Methionine was the signature residue of this site on a DUF1311 domain-containing protein from Gammaproteobacteria. Its flexible, nonpolar side chain recurred across helices and loops, among polar and charged neighbors.

Target sequence: MKKLLGLATLLLSFASHAAFVHPLDFDGSEAQKTEVIDYIKDRVYQDYCDSGLDMCQPTTLRMMEKQNLSAFKALTTAKNRAVLDNVIATYCDSALDMCTYANLDMMYRQNVKASNETLSW

Starting nanobody sequence: ELQLVESGGGLVQAGGSLTVSCAASGRTLSDYWVGWSRQAPGKERELVAVIELEDNIVYADTVKGRFTISRDNAKNTLYLQMNSLKPEDTAMYYCAARDLRNRYDYYWGQGTQVTVSG

The predicted pose of the binder on its target:
Amino acid sequence: MKKLLGLATLLLSFASHAAFVHPLDFDGSEAQKTEVIDYIKDRVYQDYCDSGLDMCQPTTLRMMEKQNLSAFKALTTAKNRAVLDNVIATYCDSALDMCTYANLDMMYRQNVKASNETLSW
Amino acid sequence: ELQLVESGGGLVQAGGSLTVSCAASGRTLSDYWVGWSRQAPGKERELVAVIELEDNIVYADTVKGRFTISRDNAKNTLYLQMNSLKPEDTAMYYCAARDLRNRYDYYWGQGTQVTVSG
Repeated sequence: MKKLLGLATLLLSFASHAAFVHPLDFDGSEAQKTEVIDYIKDRVYQDYCDSGLDMCQPTTLRMMEKQNLSAFKALTTAKNRAVLDNVIATYCDSALDMCTYANLDMMYRQNVKASNETLSW
Repeated sequence: ELQLVESGGGLVQAGGSLTVSCAASGRTLSDYWVGWSRQAPGKERELVAVIELEDNIVYADTVKGRFTISRDNAKNTLYLQMNSLKPEDTAMYYCAARDLRNRYDYYWGQGTQVTVSG
């Protein structure tokens, strides 16, 4: 008798809100595009509406959603997975409330730049 | 406990330039998301520029290429340099700050009026 195919695992996929999609594991399917957009919308709403800050205007939400989608798309082309995984662990898997694609893209780019630099006088 | 005070507003002719400032006290701005919003009479508030983590700067399309946001950590001051001003830029300009680690710790200034004639 077969168990349901990891149904418990699917239930861990955040039935009540969108899951984070790792940019380098993005498969381009419509399902993943929807999950990315929903995650971005949830984070932007949280930061601009649920915070009590009076910035919950559609123009503000669209502005910040566009920035985060642009950041996600940039991260799908990242060349250094080790750096990206460390950035994700730092900002998404810790107590920091900073897991947005905009933050991840900025920190990824800064750490890649630093990794290519050498100390000199 | 963070206090924000805007200044530098005034009357300017279309095509002109103006810089508004937001002086912070009580806390350092470097620990904050910081931004400029504006509200014209009868219109909703509009976020025009923001500095997120580090130097991640975002502009509204209506001001991109004309406005420059910057932060001087030594003076604990946020700036908005506004060039090529249009009558549509007439509004009360507010600075805002939100703790990068706690989205419920946020502050607004009282605003400074910018009026663009022409």

All structures and binding outcomes here were predicted, with no experimental measurements behind them. Numbering is sequential along each chain, rather than by an antibody scheme. Every substitution was in the binder, which initially met the target through its framework and its three variable loops, CDR1, CDR2 and CDR3.

## Variant 1

In CDR2, L to K at position 53 replaced a leucine lying against target M98, N103 and M107, and V to L at position 58 replaced a valine against M63, M64 and Q67. In CDR3, Y to V at position 106 removed a tyrosine touching target G52 and L53. Affinity was estimated to be lower than that of the starting design, which was retained. No reliable pose emerged; placing a charge among methionines was one possible cause.

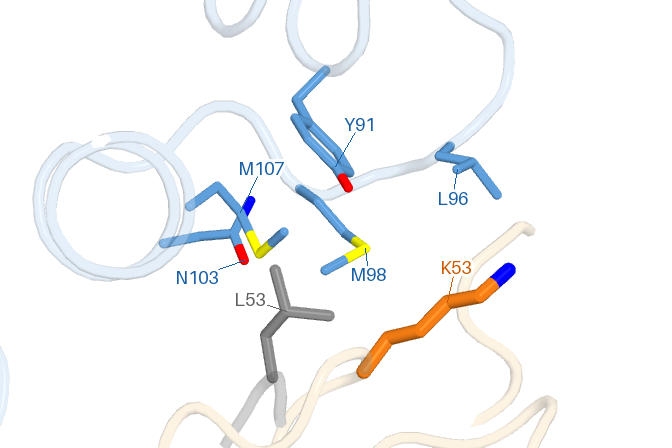
L to K at position 53, with the old side chain gray, the new one orange, and target residues including M98, N103 and M107 blue. These views use one predicted model apiece and draw its polar contacts as dashes; the text follows the consensus of the predictions, so the two can differ.

## Variant 2

V to T at position 58 exchanged a methyl group for a hydroxyl beside target M63, M64 and Q67. For predicted binding, this was beneficial, and it was carried forward. Threonine kept the same neighbors, while binder N56 gained a hydrogen bond to the target's A102 backbone. A similarly shaped but more polar residue may have suited this border between methionine and glutamine.

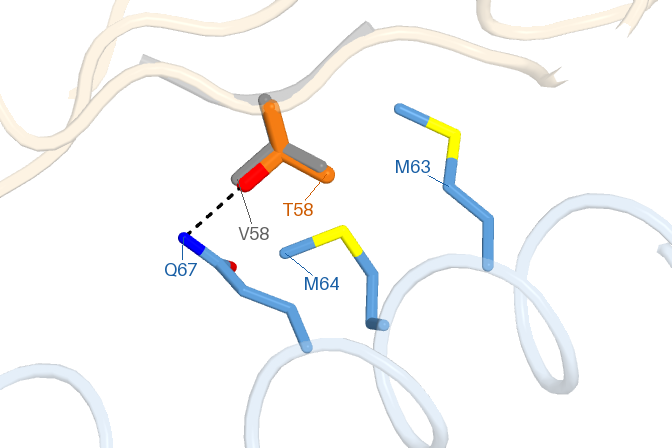
V to T at position 58, with target M63, M64 and Q67.

## Variant 3

N to S at position 56 shortened a CDR2 residue that rested on target M106 and hydrogen-bonded to Q67 and the A102 backbone. Computed affinity decreased, so asparagine stayed. Serine only grazed Q67 and M106, apparently too short to make either bond in this pose.

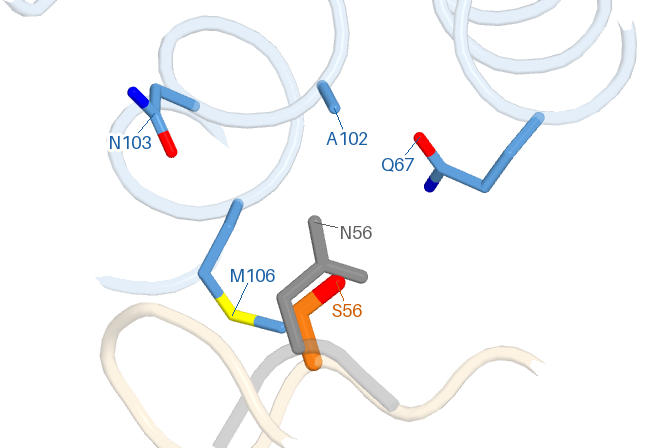
N to S at position 56, with target Q67, A102 and M106.

## Variant 4

E to D at position 52 in CDR2 accompanied L to F at position 100 in CDR3. The glutamate had brushed target Y48 and M64, and the leucine M98. The takeaway was that predicted binding held steady, and neither was kept. In a shifted pose, both new residues met target M106, and the phenylalanine also covered M98. Binder W33 lost target Y48 and L53, perhaps offsetting those gains.

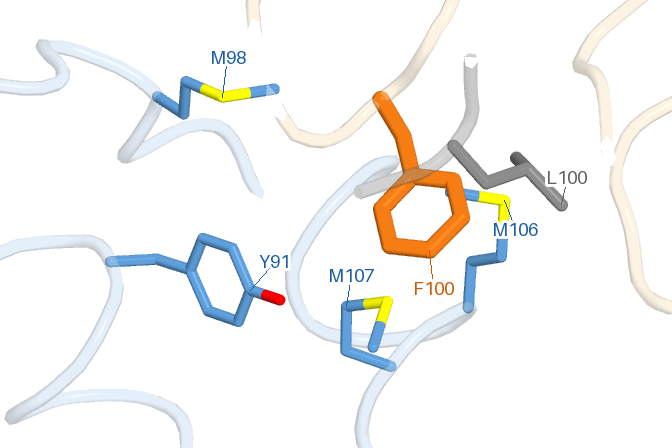
L to F at position 100 near target M98 and M106, with the old binder laid onto the new pose.

## Variant 5

T to V at position 58, beside target M63, M64 and Q67, joined L to Y at position 100, near M98, and Y to F at position 106, against G52 and L53. Modelled binding was impaired, and the variant was dropped. The new residues kept those neighbors, but binder E44 lost target Q57 and binder N56 lost its A102 bond. Undoing the earlier threonine gain probably contributed.

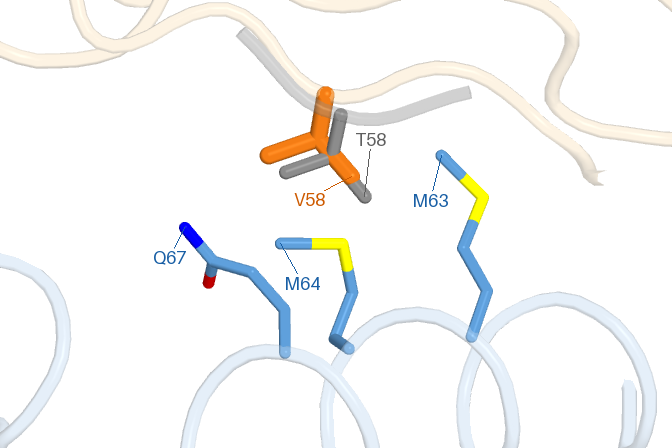
T to V at position 58, with target M63, M64 and Q67.

## Variant 6

T to V at position 58 recurred with D to G at position 55 in CDR2 and R to Y at position 101 in CDR3. The aspartate had skimmed target M106, and the arginine had rested on L96. Estimated affinity was lower than that of the best design so far, which remained variant 2. Tyrosine reached target L96 and M98, but the A102 bond again disappeared, consistent with a cost for valine.

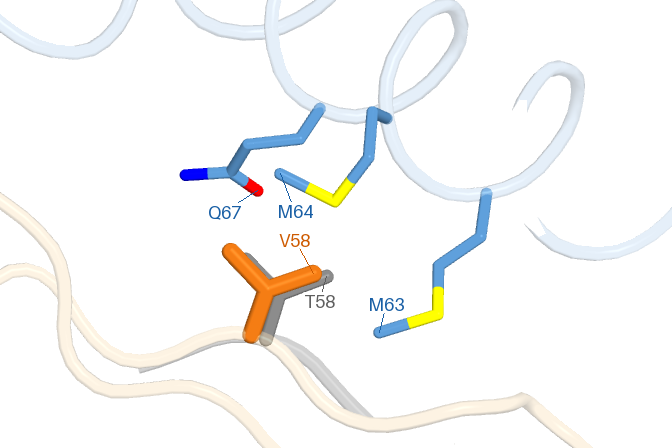
T to V at position 58, beside target M63, M64 and Q67.

## Variant 7

This variant combined E to D at position 52, N to S at position 56 and R to Y at position 101. The glutamate had grazed target Y48 and M64, the asparagine had bonded to Q67 and A102, and the arginine had touched L96. The combination was beneficial for predicted binding and was adopted.

The pose shifted. Binder D52 lay against target M106 and formed a salt bridge with R109, which S56 lightly touched. Binder Y101 met target Y91, and framework E46 and L47 gained hydrogen bonds to T59 and T60. Each substitution had appeared before without an improvement, suggesting that its value depended on its partners and the pose.

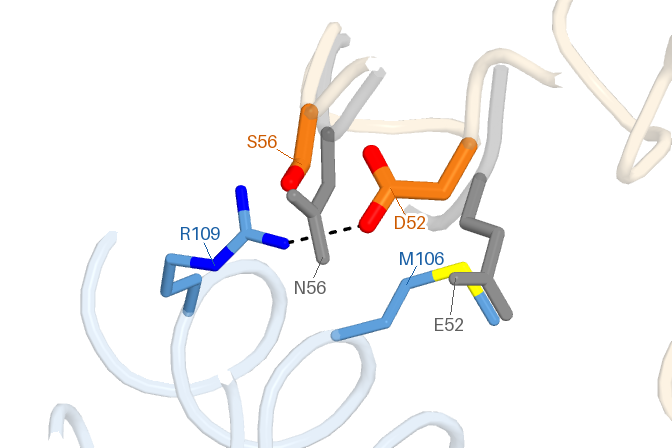
N to S at position 56 and E to D at position 52 near target M106 and R109, with the old binder laid onto the new pose.

## Variant 8

S to I at position 56 enlarged a residue just within reach of target R109. Predicted affinity was maintained, and serine stayed. Isoleucine pressed against R109, but that arginine lost its bonds to binder D52 and the E54 backbone, plausibly an even trade of polar interactions for packing.

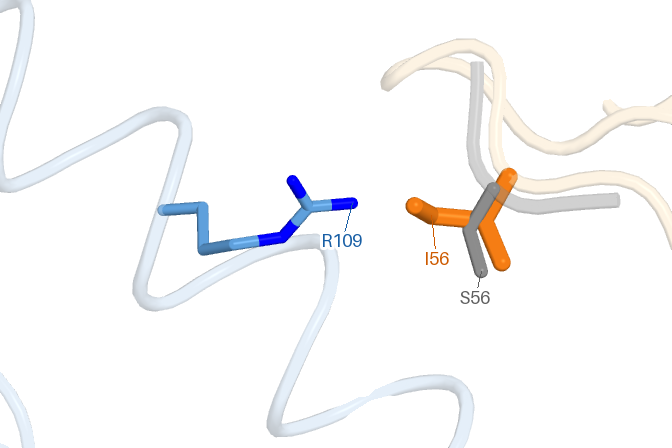
S to I at position 56, with target R109.

## Variant 9

L to P at position 53 replaced a leucine on target M106 and Q110, while N to D at position 102 altered a CDR3 residue brushing M98. The upshot was that computed binding improved, and both were kept. Proline retained M106, aspartate had no stable partner, and binder W33 gained target Q67 and A102. Proline may have stiffened CDR2 favorably, although neither substitution was tested alone.

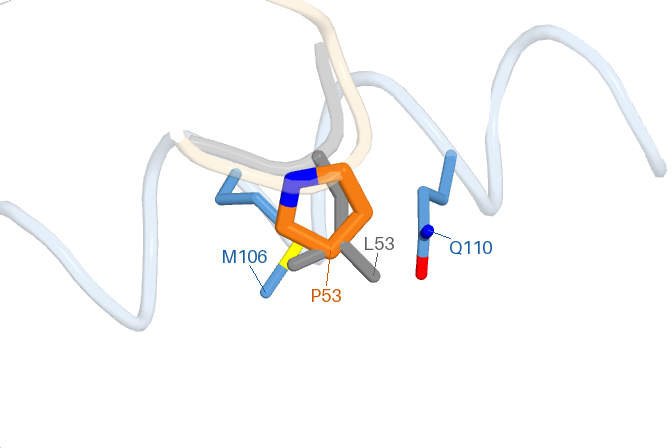
L to P at position 53, with target M106 and Q110.

## Variant 10

W to N at position 33 removed the CDR1 ring lying on target Q67 and A102, and Y to H at position 59 changed a CDR2 residue grazing M63. Predicted binding was severely impaired, and both were discarded. No dependable pose was obtained, but losing tryptophan's broad surface seemed the likelier cause.

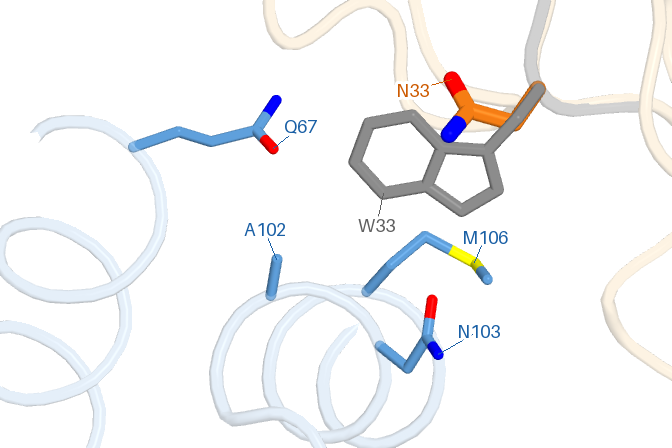
W to N at position 33, laid onto the earlier design's pose near target Q67 and A102.

## Variant 11

P to F at position 53, on target M106, came with Y to F at position 101, on Y91 and M107, and R to K at position 103. This CDR3 arginine had touched target M98 and formed salt bridges with D47 and D97, close to the like-charged R43. Affinity was estimated to be far lower than that of the best design so far, and none was kept.

The phenylalanines still met M106 and Y91, and lysine preserved both salt bridges. Position 101 lost M107 and binder W33 lost A102, but the contacts did not explain so large a decline.

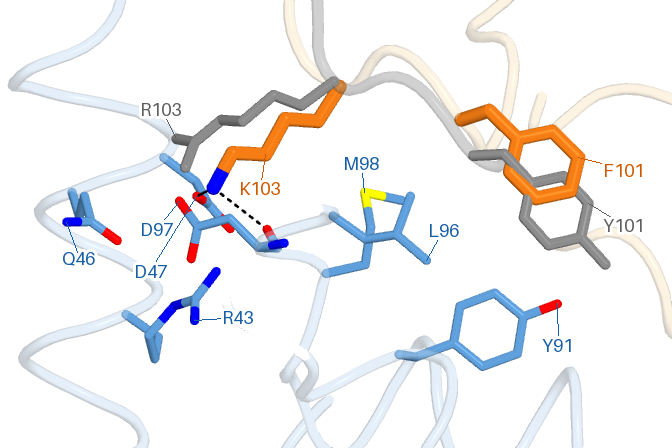
R to K at position 103 and Y to F at position 101, with target R43, D47, Y91 and D97.

## Variant 12

W to R at position 33 and Y to M at position 101 removed two aromatic residues, the first on target Q67 and A102, the second on Y91 and M107. For modelled binding, the pair was very harmful and was rejected. The pose was uncertain, though a second large loss without tryptophan suggested that its ring mattered.

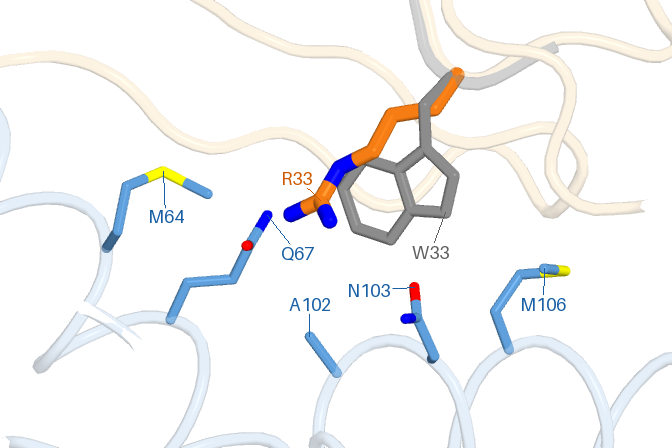
W to R at position 33, laid onto the earlier design's pose near target Q67, A102 and M106.

## Variant 13

D to E at position 31 in CDR1 and D to F at position 105 in CDR3 replaced aspartates with no lasting target contact. Predicted affinity increased, and both were carried forward. Glutamate only brushed target Q110, and phenylalanine Y48. Binder R45 gained a bond to the target's L53 backbone, and binder Y104 met D47 and L53, although Y101 and Y106 each lost a neighbor. The benefit may therefore have been indirect.

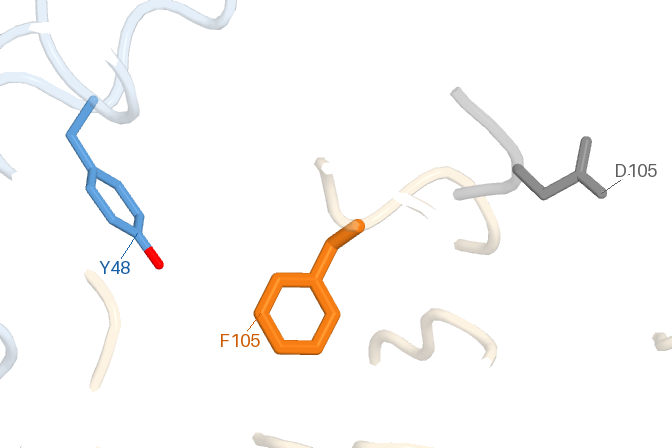
D to F at position 105 near target Y48, with the old binder laid onto the new pose.

## Variant 14

D to F at position 52 and E to A at position 54 replaced two CDR2 acids. The aspartate had touched target M106 and paired with R109; the glutamate had bonded to Q110 and paired with K113. The takeaway was that expected binding deteriorated sharply, so the acids stayed. Phenylalanine met target Q67 and alanine touched R109, but both salt bridges vanished, which probably accounted for much of the loss.

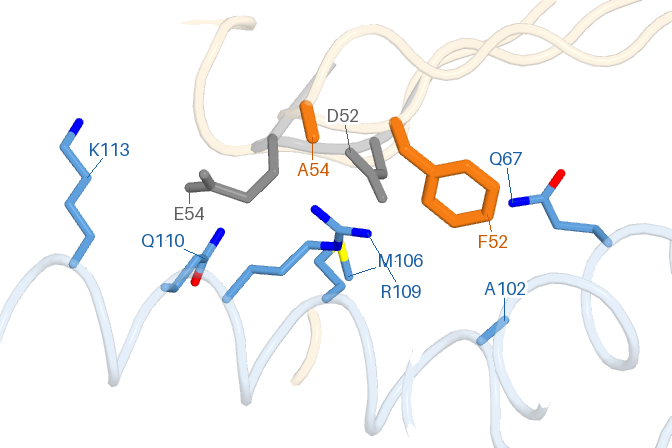
E to A at position 54 and D to F at position 52, with target R109, Q110 and K113.

## Variant 15

P to L at position 53 and T to V at position 58 restored two starting residues. Proline had touched target M106, while threonine lay on M63 and by now hydrogen-bonded to Q67. Computed binding was impaired, and neither reversal was kept. Leucine added target Q110, but valine could not make the Q67 bond, and binder Y101 lost Y91. The missing hydroxyl was again a plausible contributor.

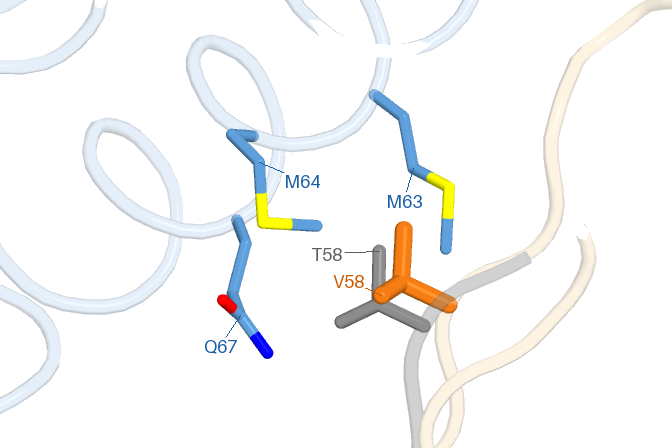
T to V at position 58, near target M63, M64 and Q67.

## Variant 16

Y to I at position 59 replaced a ring in slight contact with target M63. Affinity was estimated to be close to that of the best design so far, and tyrosine stayed. Isoleucine also only skimmed M63, suggesting a peripheral position.

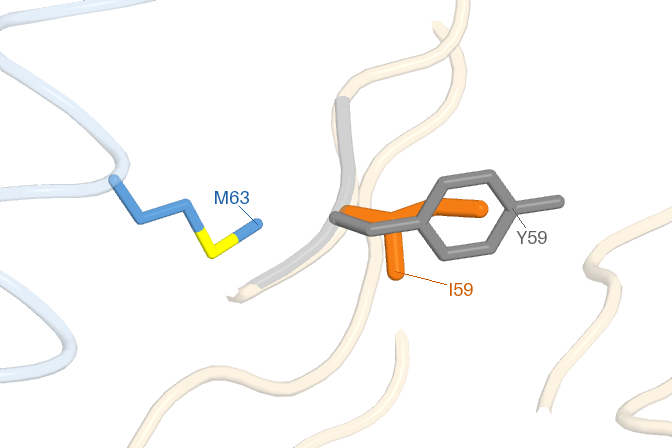
Y to I at position 59, with target M63.

## What the target favored

The best design overall was variant 13, predicted to bind far better than the start, with a confidently modelled interface. Its new residues were E31, D52, P53, S56, T58, Y101, D102 and F105.

Final sequence: ELQLVESGGGLVQAGGSLTVSCAASGRTLSEYWVGWSRQAPGKERELVAVIDPEDSITYADTVKGRFTISRDNAKNTLYLQMNSLKPEDTAMYYCAARDLYDRYFYYWGQGTQVTVSG

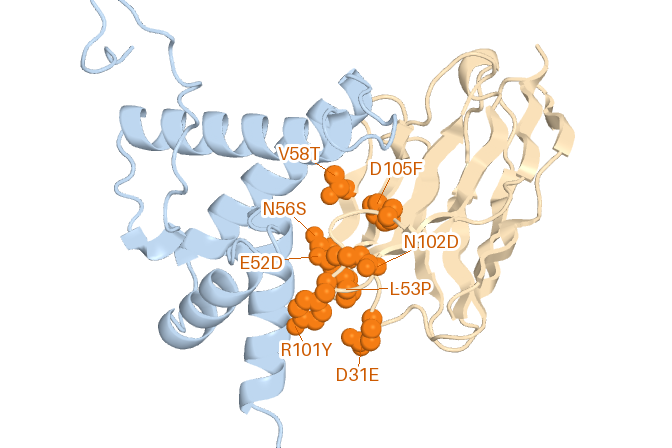
The final complex, with the target pale blue, the binder pale orange, and side chains differing from the start as orange spheres.

The predictions favored nonpolar cover for the target's methionines, with matched polar groups around them. Framework L47 lay on target M55, M63 and M64, and W108 on M55, though neither was varied. A large aromatic at binder position 33 suited target A102 and M106, while binder P53 and L100 also covered M106, and Y101 met Y91 and L96.

Among polar residues, the clearest preference was threonine over valine at position 58, beside target Q67. The predictions also favored acids at positions 52 and 54, facing target R109 and K113, and the best design retained R103 opposite D47 and D97. Position 59 tolerated isoleucine, as did position 56 after the pose shifted.

The changes to avoid were those in the largest predicted losses: replacing W33, removing both of those CDR2 acids, or altering P53, Y101 and R103 together. All came from combined substitutions, so each residue's share remained uncertain.